# Fitting a nanobody to a phage RuvC nuclease

A glutamate projects from a helix amid largely hydrophobic side chains. It marks the site on our target, the Holliday junction nuclease RuvC from an unclassified Caudoviricetes phage.

Target sequence: MNDECFRIVGIDPGSHCFGISVIDYDFEKKKFILRHAETFHANRVLTETSMELVLGDRGARHSKCREFLIERLNYFAPQLVSCESAYMKLKFVSAFQSLVEGIVMAREAVWAYKNTLPLFLIDPPTAKKAVGAPGRGGDKESVRKAIKLLIKEKKLLVDDDVVIDDLDEHSIDSIAIGFWLCLKWQLELQGII

Starting nanobody: QVQLVESGGGLVRPGGSLRLSCAASGSDFSFLAMGWYRQAPGKQRELVARILLGGFILYADSVKGRFTISRDNAKNAVYLQMNSLKPEDTAVYYCNALDLQGSDENYWGQGTQVTVSS

Predicted structure:
């Protein structure tokens, strides 16, 4: 019996709040296990004044998120990584620019970790549907409720030190993003896709 | 559109070796999950070997220890090294690609004949 685990990291990119999740597939149990989820708060970390002068406030926050993501990728050592995709639904060009910059930063961090590893991109509605939440029109707690149902139904196991109700929305969204890739990888493993 | 071209098939005596190659084009190879399937006359197509994204490898029980799948992302290619060939390995071998970033569609090559005969 092979008892290796296969690790997937999900990323909810943002310049102020940057969410990540870590989900393992346990080959013995044939189940996904949520190992970790957290949100990095880029606006709470000291930034050198010269960095803000050169890069601007948004650029400085992205630089801090990059350092965080590289460190966590090296620590968790995932086999695959997924991230929220860019999409144009915005009235504000600066919000779209910030999203695109965050995704480019995430791709560069993944490259720094492992230069042969592609970054899987997924739109938010599809990631929400993967956990069983409404893709559109749900409230801010819809994704948390869907994840709790997956855990209750034993479709997703969870480590004892992960408390779903303690996670903020960015950590919760990163779980949906990671779980989407888990499902695609599982179908590949089974040979159905 | 992904296009796949197999090569390396041929006639070989039992106990011999062949190396199949599959060149992929038309998409970003790093998002393709690659595999080899085979179909003998009168039989259904069956999995031989598959490299999942992330590097996990699956083999059919009948080929474990004799066949080795590998990929070279720089050359956009996947390979099947077939050792200790047996008459029952005689089949048309097909390269398969699954595009997991795009449409989740399977793409197939035209196939290459492998014949193991005395």

Every structure and binding outcome here is computed rather than measured. Numbering runs sequentially along each chain, with no antibody scheme.

That target glutamate is E188. The binder's CDR2 loop initially lies beside it, CDR1 covers the target's P118 to F120, and CDR3 reaches the target's K184. All replacements are in the binder, and each mutant is built from and compared with the best design so far.

## 1. F31Y and L52Y

Would F31Y with L52Y leave the nanobody binding any differently from the starting design?

Prediction: Yes, far more weakly.

Originally F31 rests against the target's P118, L119 and F120, and L52 against its E188 and L189. The mutant cannot be placed reliably, so its contacts are unknown. Tyrosine may be too bulky at 52, but the replacements are not separated here. We keep neither.

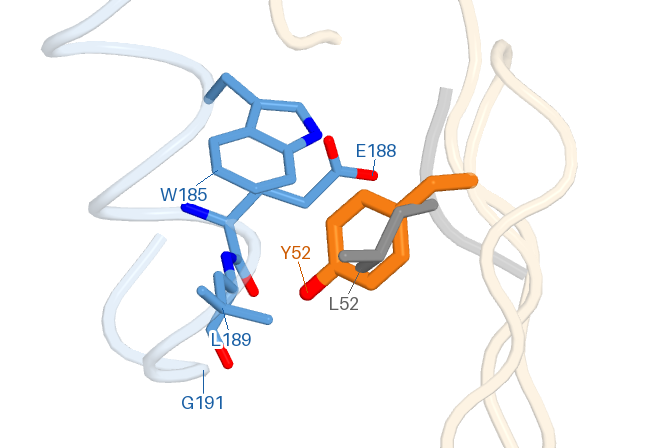
L52Y overlaid on the earlier pose, with the old side chain gray, the new one orange, and target residues including E188 and L189 blue. Each close-up shows one of several predicted models, with close polar atoms joined by dashes; the discussion ignores those that don't recur across predictions.

## 2. F31Y and L53I

What do you predict F31Y with L53I does to target engagement?

Prediction: Probably much stronger engagement.

Y31 keeps the ring's contacts and adds hydrogen bonds to the target's R107 and L119 backbone. I53 still nestles against the target's L80 and F120, and its backbone now bonds to target W185 as well as E188. It also leans on E188, which the binder's A33 leaves. The added hydroxyl and a beta-branched residue steadying CDR2 may both help, and the earlier loss now points toward L52Y. Both replacements go forward.

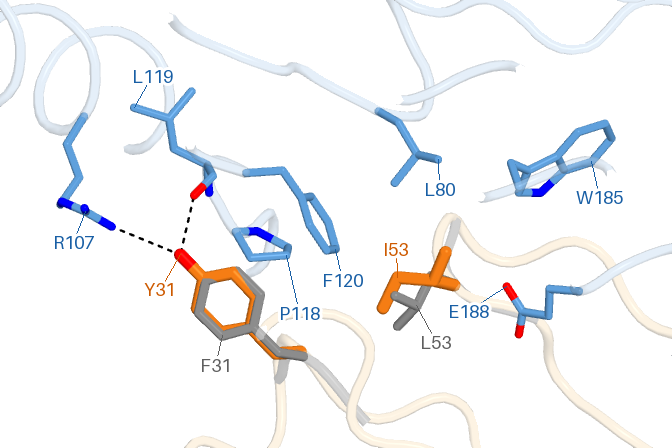
L53I and F31Y beside target L80, R107, L119, F120, W185 and E188.

## 3. F56W and L100Y

Do F56W and L100Y compromise binding relative to the best design so far?

Prediction: No, they improve it.

In CDR3, Y100 retains leucine's contacts with the target's F120 and K184, reaches its L181, and hydrogen-bonds to E188. Tyrosine plausibly suits this mix of greasy surface and carboxylate. In CDR2, W56 keeps the target's F6, F27 and W185 but gives up M1 and L189. The binder's R50 and L98 also meet E188, while its Q101 loses a hydrogen bond. We keep both replacements without dividing the credit.

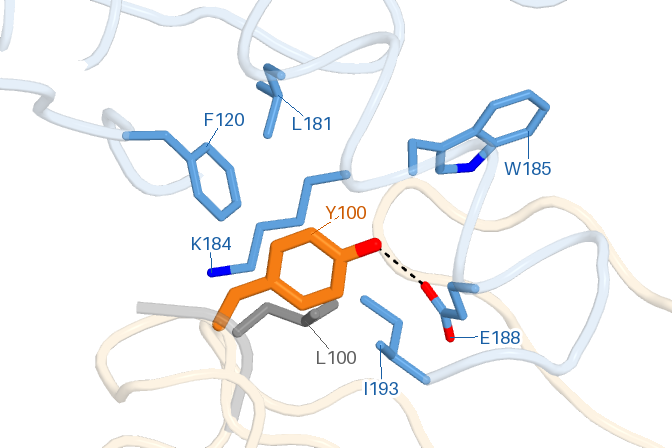
L100Y among target F120, L181, K184 and E188.

## 4. R50K and L52I

Briefly, what is the expected effect of R50K with L52I?

Prediction: Greatly diminished binding.

In CDR2, R50 forms a salt bridge with the target's E188, whereas K50 merely touches it. I52 has the same partners as leucine, but the binder's W56 loses the target's F6. Positive charge alone may be insufficient without arginine's reach and geometry. Neither is kept.

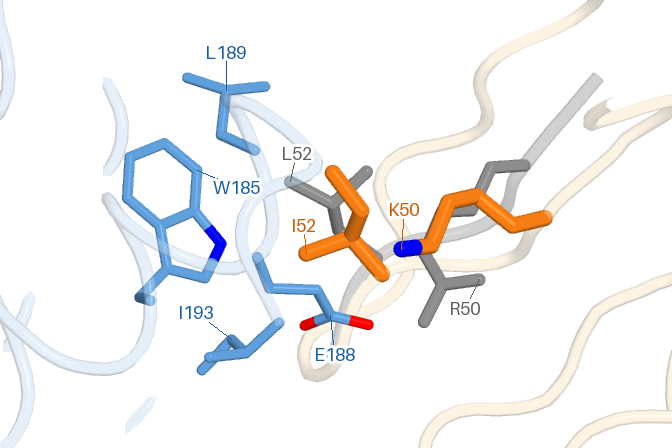
L52I and R50K near target W185, E188 and L189.

## 5. S30T and Y31N

Is the interaction likely to be reinforced by S30T and Y31N?

Prediction: No, likely severely undermined.

S30 and Y31 both lie against the target's P118, and Y31 also meets its F120 and bonds to its L119 backbone. The mutant has no dependable placement. Asparagine can hydrogen-bond, but presumably cannot replace a broad ring. We discard the pair.

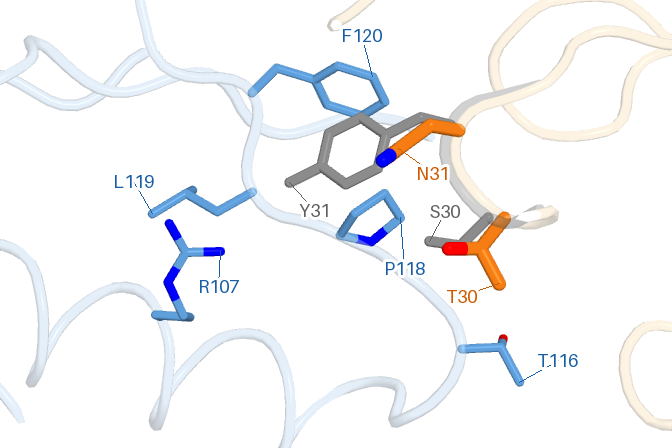
Y31N and S30T overlaid on the earlier pose, by target P118, L119 and F120.

## 6. G54L and W56S

In your opinion, do G54L and W56S push affinity up or down?

Prediction: Down, a long way.

In CDR2, G54 only grazes the target's F6, Q79 and L80, while W56 covers its F6, F27 and W185. How the mutant sits is uncertain. Leucine could crowd the loop, and serine could leave that aromatic patch bare. Neither goes forward.

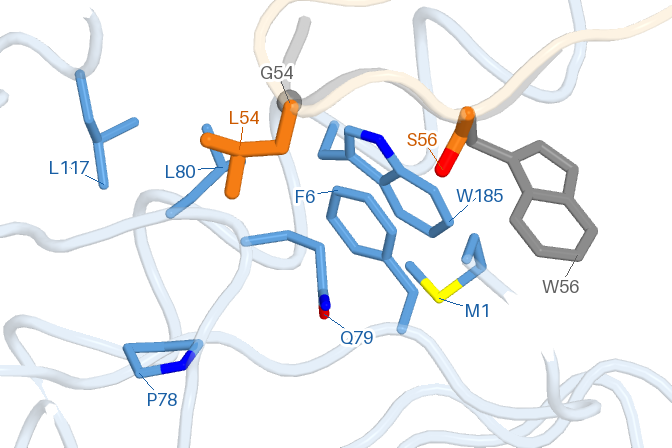
W56S and G54L overlaid on the earlier pose, near target F6, Q79, L80 and W185.

## 7. G54R and W56F

Would G54R with W56F change how the nanobody binds?

Prediction: Yes, it binds far more weakly.

Again there is no trustworthy arrangement to inspect. Phenylalanine at 56 fits the target's aromatic patch in earlier designs, so suspicion falls on G54R. The loop may need glycine's small size or backbone freedom. The best design so far stands.

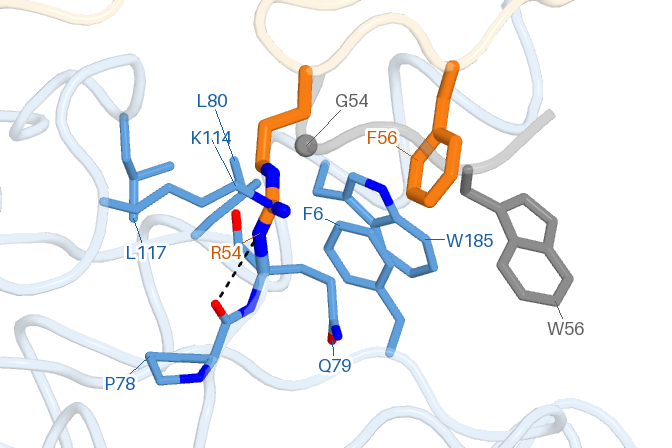
W56F and G54R beside target F6, Q79, L80 and W185.

## 8. I53V and N106R

Can you predict the consequence of I53V and N106R for engagement?

Prediction: Probably much weaker engagement.

V53 still touches the target's L80 and F120, but its backbone bonds to target W185 and E188 disappear. In CDR3, R106 bonds to the backbone of the target's I193, which asparagine only brushes. That gain may not offset a less well seated CDR2. We drop both.

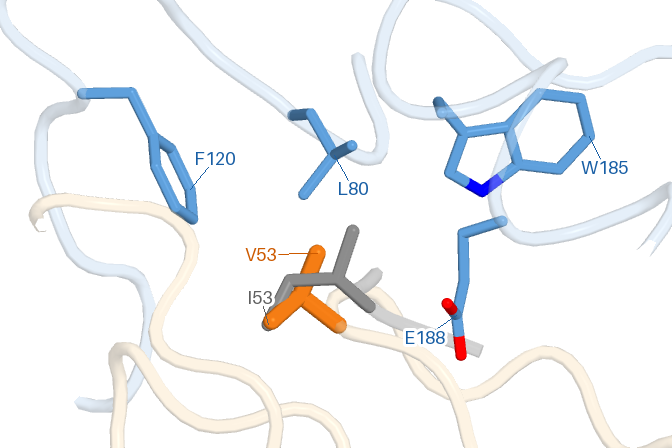
I53V among target L80, F120, W185 and E188.

## 9. R50F and L98F

Is binding compromised by R50F with L98F?

Prediction: Yes, badly.

F50 trades the salt bridge to the target's E188 for contact with its I192. In CDR3, F98 keeps E188 and exchanges target I193 for L187. New hydrophobic contacts appear elsewhere, yet the binder's I53 loses its backbone bond to target W185. Extra packing apparently cannot repay the lost polar bonds. Neither stays.

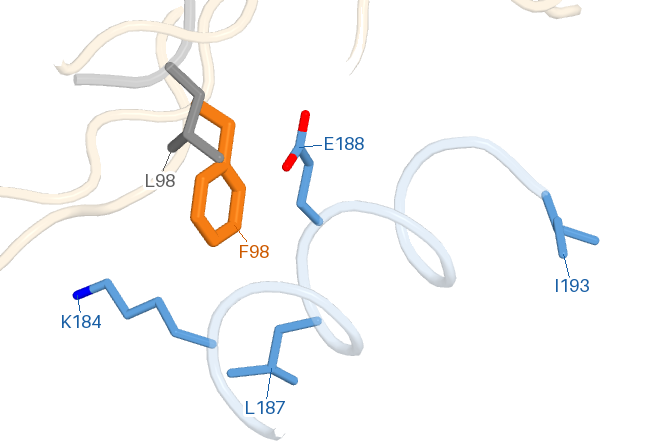
L98F near target K184, L187, E188 and I193.

## 10. I53N and W56N

What should we expect from I53N with W56N?

Prediction: Sharply diminished binding.

I53 lies against the target's L80 and F120, and W56 against its aromatic patch. With asparagine at both positions, no convincing complex emerges. Small polar amides are probably poor partners for these oily surfaces. We set both aside.

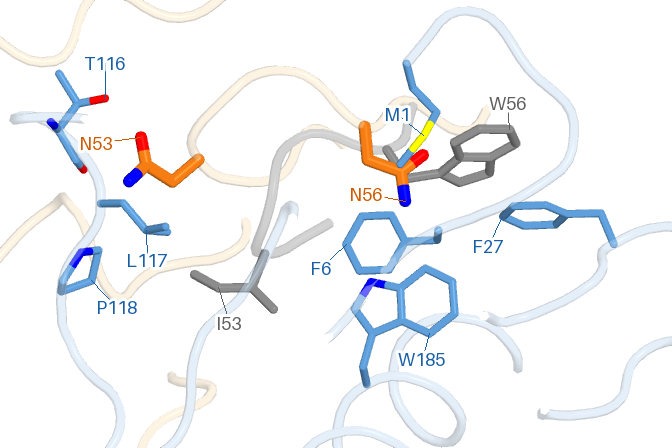
W56N and I53N overlaid on the earlier pose, with target F6, F27, P118 and W185.

## 11. Y31F and Y100F

Are Y31F and Y100F likely to reinforce the interaction?

Prediction: No, they likely undermine it.

Both rings stay against the target, minus their hydroxyls. F31 loses the bond to the target's L119 backbone. F100 loses its bonds to the target's E188 and K184, and its contact with L181. At least one hydroxyl seems to matter, so we retain both tyrosines.

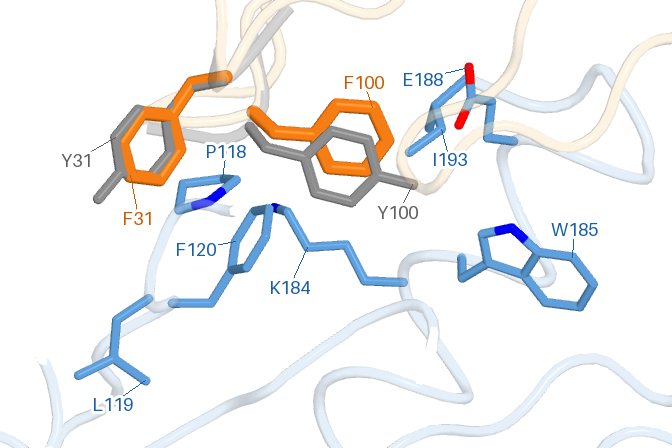
Y100F and Y31F beside target L119, F120, K184 and E188.

## 12. W56I and D104M

Which way would you say W56I and D104M move affinity?

Prediction: Up.

I56 keeps only F6 of the target's aromatic patch. In CDR3, M104 rests along the target's K184, giving up aspartate's salt bridge there and its contact with target I193. The binder's L52 also loses target W185, and Y100 its backbone bond to K184. The contacts do not explain this gain, though methionine may be cheaper to bury than aspartate. Both replacements go forward.

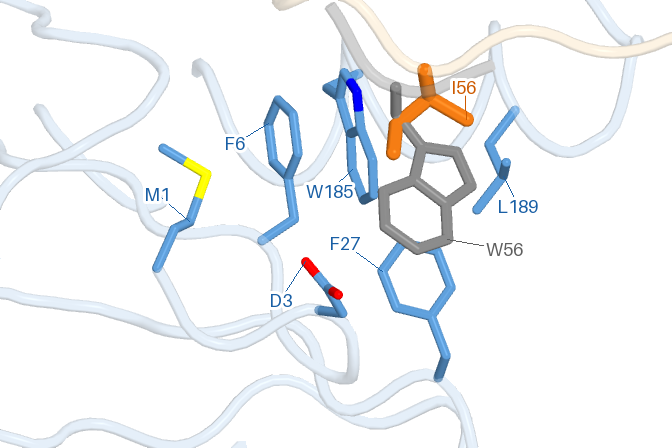
W56I near target F6, F27, W185 and L189.

## 13. S30T and L52F

Would a mutant with S30T and L52F bind any differently from the best design so far?

Prediction: Yes, more weakly.

T30 still meets the target's P118, and F52 its E188 and L189, so the contacts offer no explanation. A rigid ring may fit less comfortably at 52, though threonine could also contribute. We keep neither.

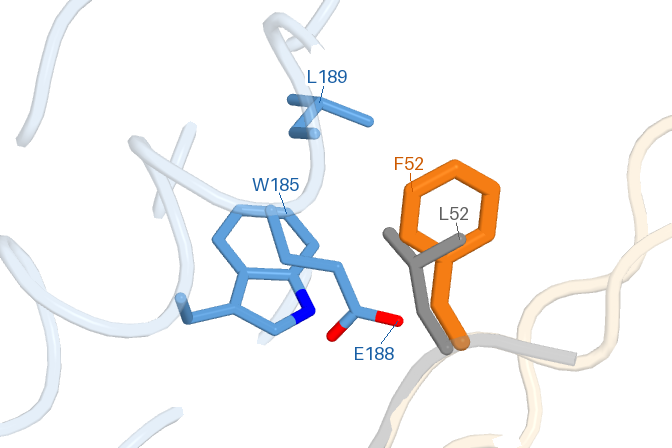
L52F beside target W185, E188 and L189.

## 14. A33K and I53Y

What follows for engagement if we make A33K and I53Y?

Prediction: Probably much weaker engagement.

In CDR1, A33 scarcely reaches the target's E188, while I53 bonds to it through the backbone. Lysine might pair with that glutamate, but the mutant finds no reliable position. Either larger side chain could overfill the space. Both are dropped.

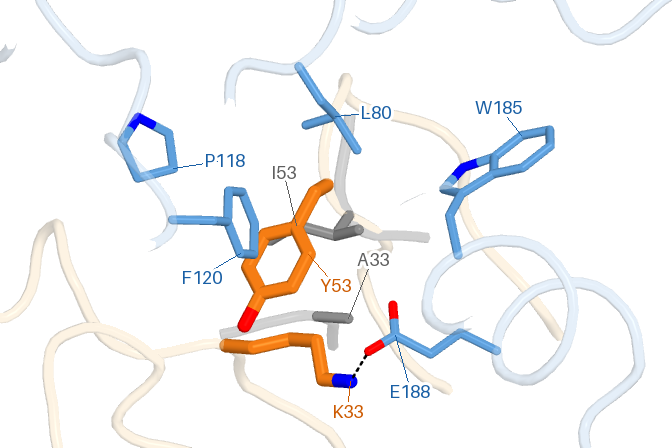
I53Y and A33K among target L80, F120, W185 and E188.

## 15. L52T and I56M

Do L52T and I56M compromise binding?

Prediction: Yes, they do.

T52 keeps the target's E188 but loses its L189. M56 moves from the target's F6 to its F27, W185 and L189. Threonine may be too short and polar to stand in for leucine, although its effect is not isolated. Neither is retained.

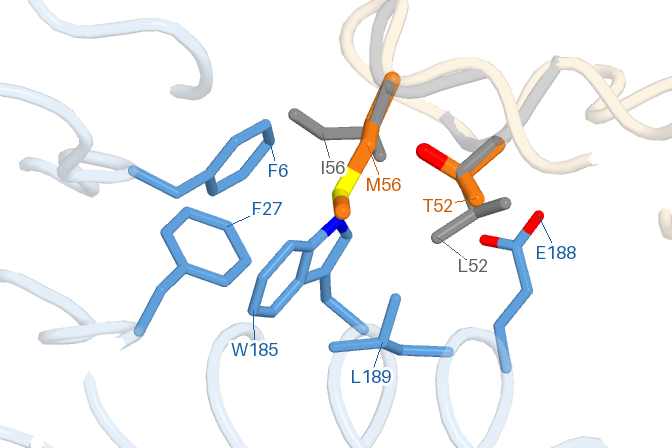
I56M and L52T near target F6, F27, W185, E188 and L189.

## 16. S30R and I51R

A short answer, please: what effect do you expect from S30R with I51R?

Prediction: Essentially none.

R30 touches the target's P118 as serine does, and the binder's position 51 only skims E188 with either side chain. Neither arginine gains a partner, which may explain the tie. The best design so far stays.

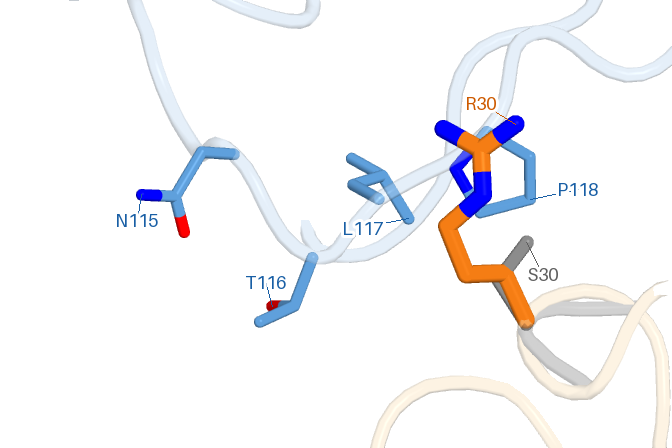
S30R beside target N115, T116, L117 and P118.

## What does this target want from a binder?

The overall best design comes from mutant 12: QVQLVESGGGLVRPGGSLRLSCAASGSDFSYLAMGWYRQAPGKQRELVARILIGGIILYADSVKGRFTISRDNAKNAVYLQMNSLKPEDTAVYYCNALDYQGSMENYWGQGTQVTVSS

It carries F31Y, L53I, F56I, L100Y and D104M, has a confidently modelled interface, and is predicted to bind far better than the start.

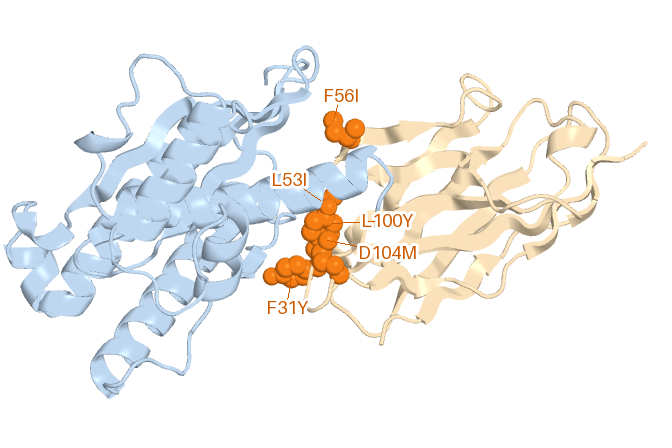
The final complex, with the target pale blue, the binder pale orange, and side chains that differ from the start as orange spheres.

The predictions favor surrounding the target's E188 with polar partners: the binder's R50 for a salt bridge, Y100 for a hydroxyl, and the backbone of I53. They also favor the binder's Y31, whose ring covers the target's P118 and F120 while it bonds to the L119 backbone.

Around these, they favor medium-sized hydrophobic binder residues: L52 against target L189, I53 against L80 and F120, and the combination of I56 against F6 with M104 along K184. Glycine appears preferable at binder position 54, while 30 and 51 tolerate arginine.

They argue against rings at binder positions 50, 52 and 53, small polar residues at 31, 52, 53 and 56, and removing both tyrosine hydroxyls. Because the replacements come in pairs, each preference for a single position remains an inference.